The target is a DUF4403 family protein from Seongchinamella, and the binder is a nanobody.

Target (possibly one domain of the full protein): MALLAGLCLTGAVYAAFTTTVPVSEQLAGDVAVSSFPVAVAVDEFKLLLTEPQVMFLDAERIGLGVRLQAYDHRPAEGIAVSETGRAMLSGRVAWDAGSREVVLHEPLLEQLVFDRENSVTRQFSGLLQAEWSQRVSKPIRSQLPPHPYLQPFRGNIADIRYDGRHISLVLVY

Starting nanobody, numbered sequentially along the chain: QVQLVESGGGLVQAEGSLRLSCLVSGDISNVNAIGWYRQAPGKQREFVARIHKWDFIIYADSVRGRFTISKDNSKKTLYLQMGSLQPEDTAVYYCRLRSDDEYWGQGTQVTVSS

In silico complex, binder last:
């Protein structure tokens, strides 16, 4: 108890155990690739999400852009429908130290654009937007992607900060 | 190597319009984003607008609805159409391209008189 209290009270020891690692927009995107493809069910349709991009939108919000494929396989009808496009989500990035998850607070669907404009893609867009509105701003959570860049310090991440120009991983040893 | 050359700046009255161009030369095979930034006297350089891969377009809140970014890939040119200009838009406007590396142009001056 006394040794632990002594270590906690010495500023020099504390400073030696804390450091930060900057993560650029491109590096964040490269790390995100490790979590894709992602398959999501939406009503009677399925989405396949690929090719993530991380975008620093402003001082508070980060964007995640993806390619998407929406498809519907209805056995009774025997017709497969598939359309491609892109979507961008945004939110306020944070770290949940307890669950060790990256959290995107106040998520917004910023853009949803299909490559073709027809009655099918209008239906997919309507269903996706309706599904999104039912989230009631529920935060999006994800484990850190399994990526070699993160591996040397993965267990030491105590916080993730974002200031509009950089993501910073706060490490404590 | 990439070079960026901005043009189209000048003096314009408040509520006026101006169109900036950025000519891109060199190897652009792996462009992640291209856009506009600006720096007013005595202030830090700030983001204005940019286009990412798959044509995701992002605007700063201060210009949303007034400025339009676009590109013409055949002419290797990025554009910024600026409308409803205000004196606060006075700045040097810079073109920025990000690929494996980051490239900046030398800037073009925009001055909005009241």
């Amino acid at each position: 108890m006394a040794l632990l209290a002594g270590l906690c009270l010495t500023g020099a020891v504390y400073a030696a155990f804390t450091t930060t690692v900057p993560v650029s927009e491109q590096l964040a995107g490269d790390v995100a690739v490790s979590s894709f493809p992602v398959a999501v069910a939406v009503d009677e349709f399925k989405l396949l999400l690929t090719e993530p991009q991380v975008m620093f939108l402003d001082a508070e919000r980060i964007g995640l852009g993806v390619r998407l494929q929406a498809y519907d396989h209805r056995p009774a009808e025997g017709i497969a429908v598939s359309e491609t496009g892109r979507a961008m989500l945004s939110g306020r990035v944070a770290w949940d130290a307890g669950s060790r998850e990256v959290v995107l607070h106040e998520p917004l669907l910023e853009q949803l654009v299909f490559d073709r404009e027809n009655s099918v893609t209008r239906q997919f867009s309507g269903l996706l937007q309706a599904e999104w509105s039912q989230r009631v701003s529920k935060p999006i959570r994800s484990q850190l992607p399994p990526h070699p860049y993160l591996q040397p310090f993965r267990g030491n991440i105590a916080d993730i900060r974002y200031d509009g120009r950089h993501i910073s991983l706060v490490l404590v040893y | 190597q990439v070079q960026l050359v901005e043009s189209g700046g000048g003096l314009v009255q408040a509520e006026g319009s101006l169109r900036l161009s950025c000519l891109v030369s060199g190897d652009i095979s792996n462009v992640n984003a291209i856009g506009w930034y600006r720096q007013a006297p005595g202030k830090q350089r700030e983001f204005v607008a940019r286009i990412h891969k798959w044509d995701f377009i992002i605007y700063a809140d201060s210009v949303r609805g007034r400025f339009t970014i676009s590109k013409d890939n055949s002419k290797k040119t990025l554009y910024l159409q600026m409308g409803s200009l205000q004196p606060e838009d006075t700045a040097v406007y810079y073109c920025r391209l990000r690929s494996d590396d980051e490239y900046w142009g030398q800037g073009t001056q925009v001055t909005v008189s009241s």

Every structure and every outcome below was computed from models of the interface; none was measured in an experiment.

Problem: Good or bad for predicted binding: Lys53→Arg, made in the starting design, which serves as the first current lead?

Solution: Bad, by a plain margin in the prediction. Residue 53 lies in the nanobody's second binding loop, CDR2, where the lysine's backbone hydrogen-bonds to the target's Gln53. With arginine, the model no longer settles on a trustworthy placement, so the fate of that bond is unclear. Arginine keeps the positive charge, so lost charge cannot be the reason; its bulkier head group may fit less well. The starting design remains the current lead.

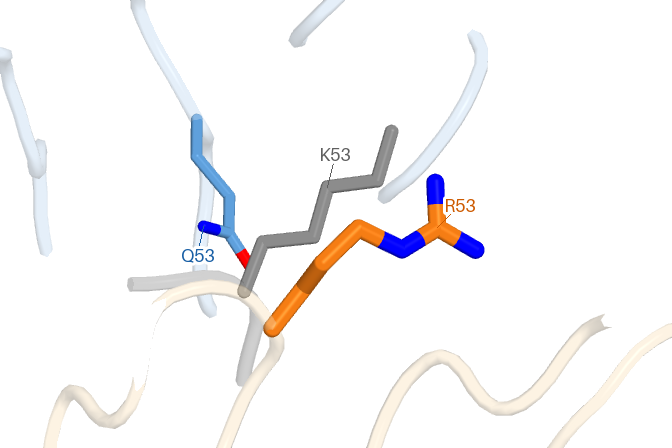
Close-up of Lys53→Arg near the target's Gln53, with the old side chain in gray, the new one in orange and the target's residues in blue. In every panel, a dashed line is a polar contact in that particular model; the description keeps to bonds found in a majority of the models.

Problem: Can you please tell me, is the His52→Arg variant predicted to be better, worse, or the same as the current lead for binding the target?

Solution: Worse, and by a large predicted margin. His52, also in CDR2, rests against the target's Met55 in the current lead. The arginine variant has no reliable modelled position. A likely reason is that a long, charged side chain is a poor partner for the greasy Met55. The substitution is dropped.

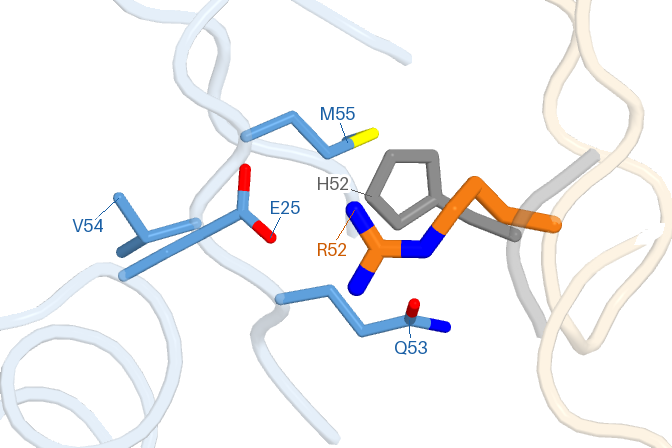
Close-up of His52→Arg with the target's Glu25, Gln53, Val54 and Met55.

Problem: True or false: compared with the current lead, Ile58→Met changes predicted binding to the target very little.

Solution: False; predicted binding improves plainly. Ile58, near the end of CDR2, touches the target's Met55 and Leu57. The methionine touches Leu57 and Met88 instead, and the whole modelled pose shifts. The binder's Trp54 gains contact with the target's Val66 and Arg86, and its Phe56 with Gln111. In exchange, Asn32 loses its hydrogen bond to the target's Gln26, and Arg50 loses a salt bridge with Glu25 and a hydrogen bond to the backbone of Phe56. Methionine's longer, flexible side chain probably suits this hydrophobic patch, though the shift makes a single cause hard to name. This variant becomes the current lead.

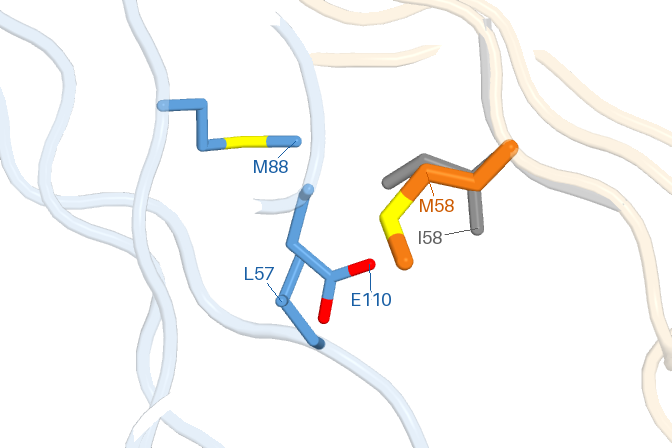
Close-up of Ile58→Met, the old binder laid onto the new pose, with the target's Leu57, Met88 and Glu110.

Problem: Good or bad for predicted binding: Phe56→Met?

Solution: Bad, and the predicted loss is large. In the current lead, Phe56 of CDR2 lies against five target residues: Met55, Arg86, Ala87, Met88 and Gln111. Once it is methionine, the model cannot place the interface with confidence. Methionine is hydrophobic too, so greasiness alone seems not to be enough; the aromatic ring itself probably matters. The current lead keeps its phenylalanine.

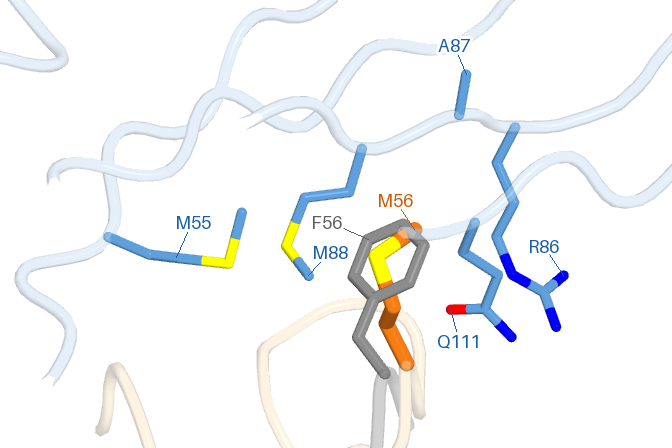
Close-up of Phe56→Met with the target's Met55, Arg86, Ala87, Met88 and Gln111.

Problem: Can you please tell me, is the Glu102→Lys variant predicted to be better, worse, or the same as the current lead?

Solution: Worse, by a plain predicted margin. Glu102 sits in the third binding loop, CDR3, and forms a salt bridge with the target's Arg165. The lysine variant yields no dependable pose. The swap replaces a negative charge with a positive one opposite a positive arginine, so repulsion is a reasonable inference. Glu102 stays.

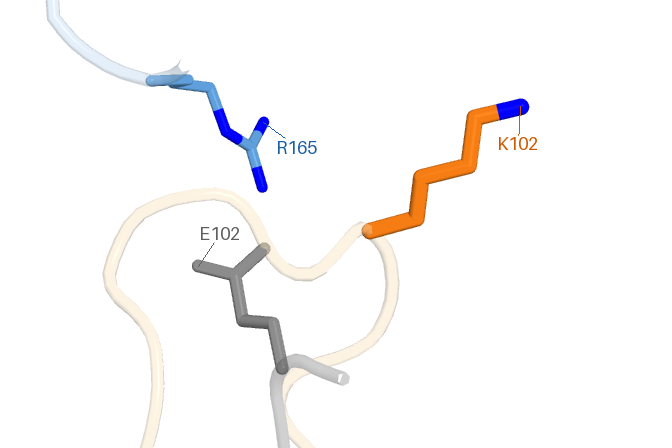
Close-up of Glu102→Lys, the variant laid onto the earlier design's pose, with the target's Arg165.

Problem: True or false: compared with the current lead, Arg50→Lys + Ile57→Phe changes predicted binding very little.

Solution: False; predicted binding deteriorates plainly. Both positions are in CDR2. Since the pose shift, Arg50 has formed a salt bridge with the target's Asp58, while the backbone of Ile57 hydrogen-bonds to Gln111. Neither new residue has a firm modelled position. Lysine is still positively charged and phenylalanine still hydrophobic, so the contacts do not explain the loss, nor can it be assigned to either substitution. The current lead is unchanged.

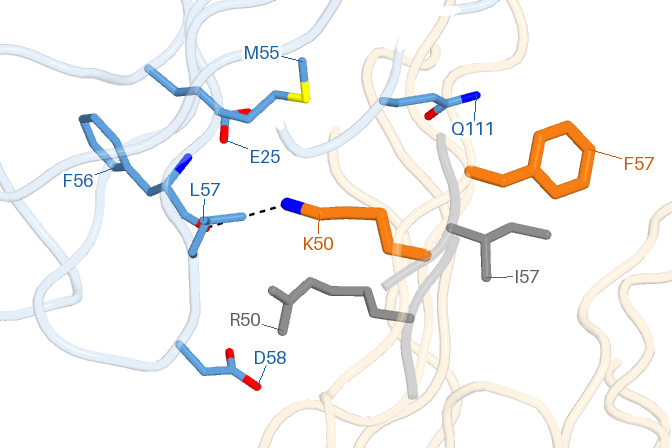
Close-up of Arg50→Lys + Ile57→Phe with the target's Glu25, Met55, Phe56, Leu57, Asp58 and Gln111.

Problem: Good or bad for predicted binding: Trp54→Gly?

Solution: Good, by a plain predicted margin. Trp54, in CDR2, covers the target's Gln53, Val66, Arg67 and Arg86, and its backbone hydrogen-bonds to Arg86. Glycine gives up all the side-chain contact and keeps only a backbone hydrogen bond, now to Arg67. Its neighbors gain, however: the backbones of Lys53 and Asp55 hydrogen-bond to the target's Gln53 and Arg86, and Phe56 reaches Gln53 while losing Gln111. Removing a bulky side chain may let the rest of the loop settle better. The glycine variant is the new current lead.

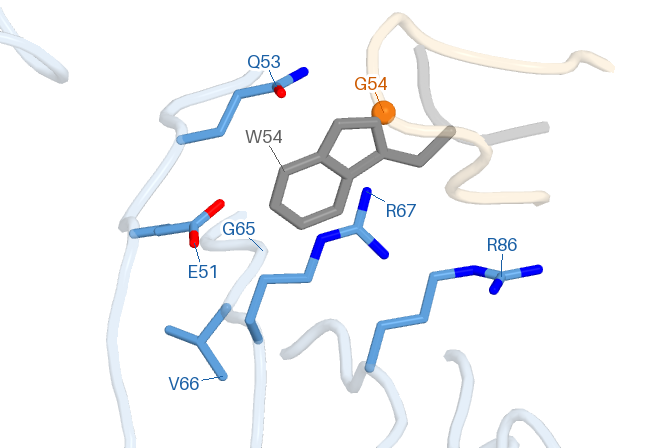
Close-up of Trp54→Gly with the target's Glu51, Gln53, Gly65, Val66, Arg67 and Arg86.

Problem: Can you please tell me, is the Ile57→Leu variant predicted to be better, worse, or the same as the current lead?

Solution: The same, or nearly so, in the prediction. The backbone hydrogen bond from residue 57 to the target's Gln111 survives, and leucine's side chain also touches Gln111. Isoleucine and leucine are equal in size and both hydrophobic, which probably explains the small effect. With no clear gain, the isoleucine is retained.

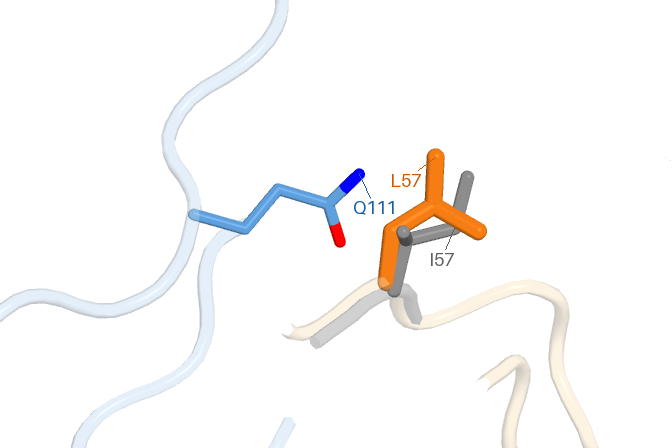
Close-up of Ile57→Leu with the target's Gln111.

Problem: True or false: compared with the current lead, Lys53→Arg + Phe56→Gly changes predicted binding very little.

Solution: False; predicted binding deteriorates greatly. Lys53 offers its backbone hydrogen bond to the target's Gln53, and Phe56 now spans Gln53, Met55, Gly65, Val66, Arg86, Ala87 and Met88. The double variant has no credible modelled pose. Glycine has no side chain to cover that surface, which probably contributes, but the pair does not show how much each substitution costs. Neither is carried forward.

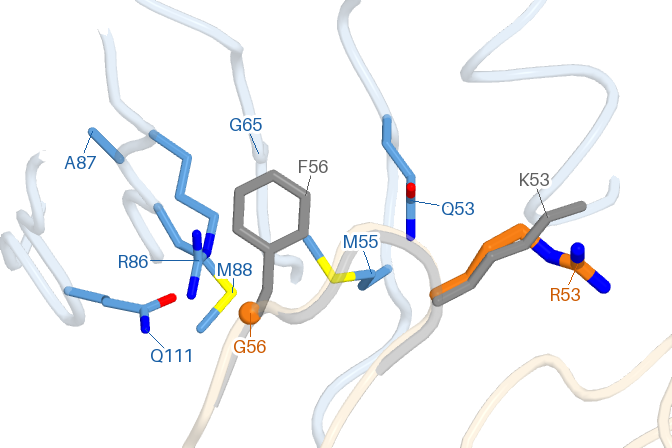
Close-up of Phe56→Gly + Lys53→Arg, the variant laid onto the earlier design's pose, with the target's Gln53, Met55, Gly65, Arg86, Ala87, Met88 and Gln111.

Problem: Good or bad for predicted binding: Lys53→Ile?

Solution: Bad, by a plain predicted margin. The backbone hydrogen bond from residue 53 to the target's Gln53 disappears, leaving isoleucine with only a glancing contact there. A bulky, hydrophobic side chain is probably a poor match for a polar glutamine. Lys53 stays in the current lead.

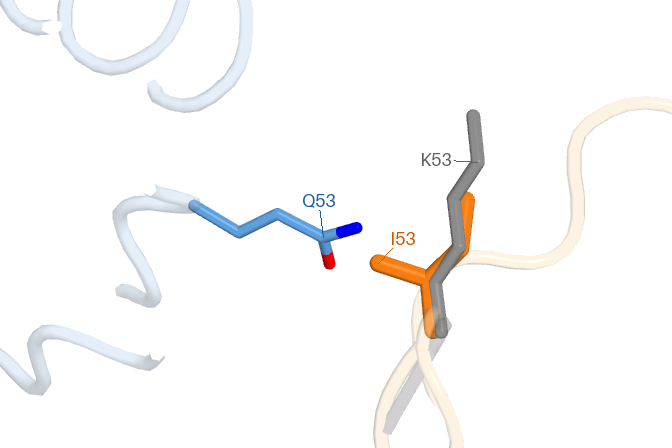
Close-up of Lys53→Ile with the target's Gln53.

Problem: Can you please tell me, is the Lys53→Ser variant predicted to be better, worse, or the same as the current lead?

Solution: About the same, as far as the prediction can tell. Serine preserves the backbone hydrogen bond to the target's Gln53 and adds one from its side chain. Being small and polar, it probably fits beside glutamine without disturbing the loop, yet the extra bond brings no clear predicted gain. The current lead stands.

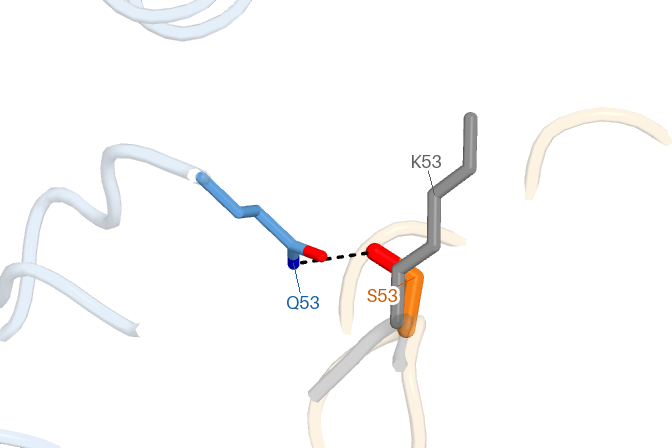
Close-up of Lys53→Ser with the target's Gln53.

Problem: True or false: compared with the current lead, His52→Met + Ile57→Gln changes predicted binding very little.

Solution: False; predicted binding deteriorates plainly. Yet the contacts look healthy. Met52 touches the target's Met55 and Leu57, as His52 did, and adds Met88; Gln57 keeps its backbone hydrogen bond to Gln111; and the binder's Met58 gains Glu110. The contacts therefore do not explain the loss, and the pair cannot show which substitution is responsible. Both are set aside.

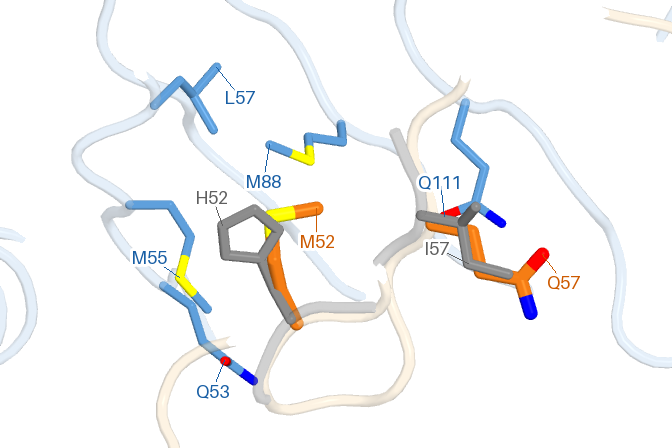
Close-up of His52→Met + Ile57→Gln with the target's Gln53, Met55, Leu57, Met88 and Gln111.

Problem: Good or bad for predicted binding: Phe56→Trp + Glu102→Asp?

Solution: Good, and the predicted gain is large. Trp56 still covers the target's Met55, Gly65, Arg86, Ala87 and Met88, and it hydrogen-bonds to Gln53, which phenylalanine's side chain cannot do. Glu102 had no steady contact in this lead, and Asp102 makes only a marginal one with Arg165. Elsewhere, the binder's Asn32 meets the target's Glu25, and Tyr37 touches and hydrogen-bonds to Asp58. Arg50 loses a hydrogen bond to the backbone of Leu57, and Arg64 a salt bridge with Glu110. Tryptophan's larger, partly polar ring is a plausible source of the gain, but the two substitutions were not separated. Together they form the new current lead.

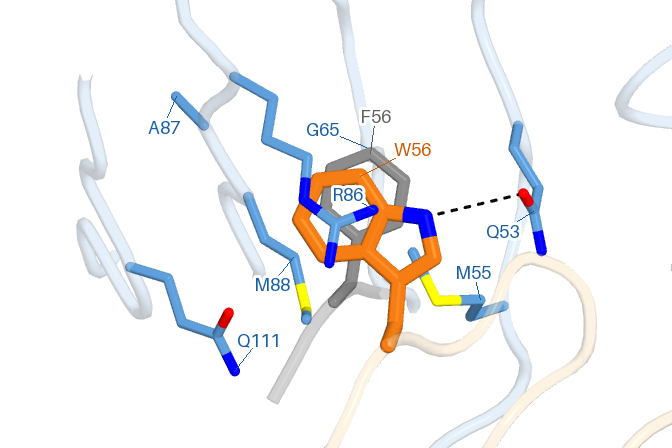
Close-up of Phe56→Trp with the target's Gln53, Met55, Gly65, Arg86, Ala87, Met88 and Gln111.

Problem: Can you please tell me, is the Arg98→Trp variant predicted to be better, worse, or the same as the current lead?

Solution: Worse, by a large predicted margin. Arg98, in CDR3, forms a salt bridge with the target's Glu25, hydrogen-bonds to the backbone of Phe56 and rests on that residue's side chain. Tryptophan retains only the contact with Phe56, and the binder's Met58 loses Glu110. The likely reason is the loss of a positive charge opposite an acidic residue. Arg98 is kept.

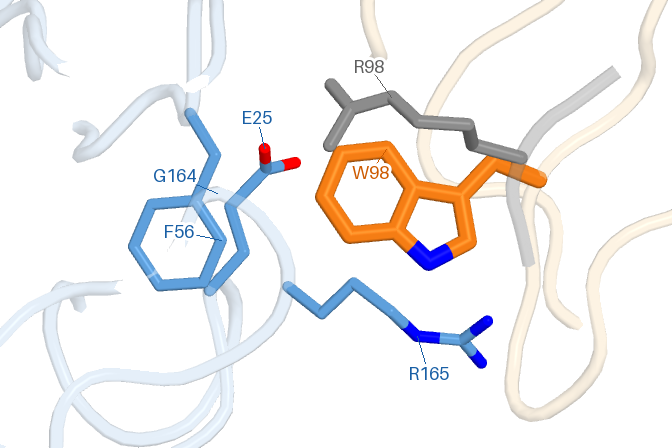
Close-up of Arg98→Trp with the target's Glu25, Phe56, Gly164 and Arg165.

Problem: True or false: compared with the current lead, Arg50→Val + Asp55→His changes predicted binding very little.

Solution: False; predicted binding deteriorates greatly. In CDR2, Arg50 has its salt bridge with the target's Asp58, and the backbone of Asp55 hydrogen-bonds to Arg86. The variant has no pose worth trusting. Valine is uncharged and cannot replace the salt bridge, which may account for part of the loss, but the share due to histidine is unknown. The current lead does not change.

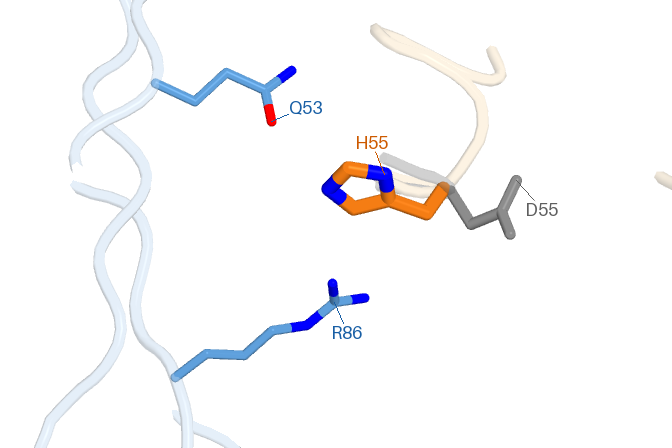
Close-up of Asp55→His, the variant laid onto the earlier design's pose, with the target's Gln53 and Arg86.

Problem: Good or bad for predicted binding: Trp56→Ser?

Solution: Bad, with a large predicted loss. Trp56 carries the broad contact with the target's Met55, Gly65, Arg86, Ala87 and Met88, plus the hydrogen bond to Gln53. With serine there, the modelled interface is no longer well defined. Serine is polar but small and not aromatic, so it probably cannot cover this surface. Trp56 remains.

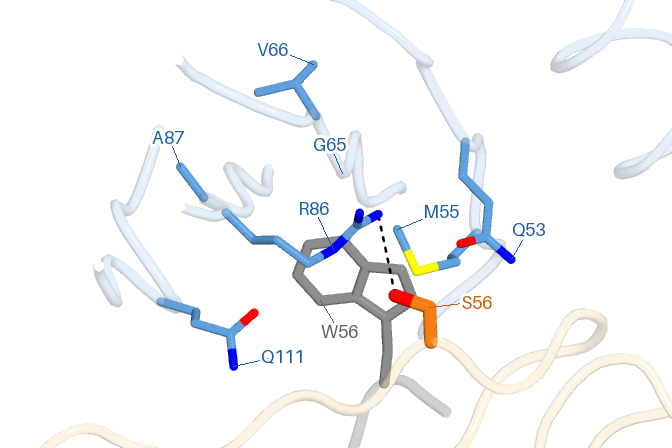
Close-up of Trp56→Ser with the target's Gln53, Met55, Gly65, Val66, Arg86, Ala87 and Gln111.

The best design overall is therefore the last current lead, which carries Ile58→Met, Trp54→Gly, Phe56→Trp and Glu102→Asp. It is predicted to bind far better than the starting design, with a confidently modelled interface.

Final design: QVQLVESGGGLVQAEGSLRLSCLVSGDISNVNAIGWYRQAPGKQREFVARIHKGDWIMYADSVRGRFTISKDNSKKTLYLQMGSLQPEDTAVYYCRLRSDDDYWGQGTQVTVSS

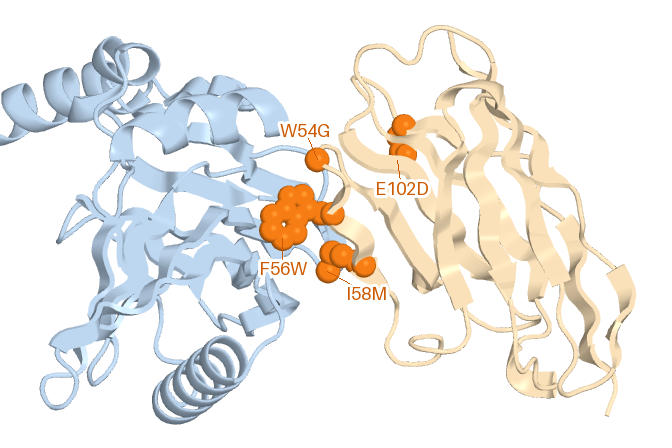
The whole final complex, with the target in pale blue, the binder in pale orange and the side chains that differ from the start as orange spheres.

What does this target want from a binder? The predictions favor a large aromatic side chain at position 56, set against the target's Met55, Arg86, Ala87 and Met88. Methionine and serine each cost a great deal there, as did glycine within a pair. Tryptophan looks best, although its gain came alongside Glu102→Asp.

Around that anchor, they favor methionine over isoleucine at 58, near Leu57 and Met88, and glycine over tryptophan at 54. Position 53 accepts lysine or serine, but arginine and isoleucine are best avoided. Position 57 tolerates isoleucine or leucine; phenylalanine and glutamine appeared only in losing pairs. At 52, histidine is the safe choice: arginine is strongly disfavored, and methionine lost only as part of a pair.

The target's acidic Glu25 and Asp58 call for positive charge. Arg98 is well supported, since replacing it alone was costly. Arg50 is probably useful too, though it was only ever changed together with another residue. At 102, the predictions disfavor lysine near the target's Arg165, while the merit of aspartate over glutamate remains unsettled.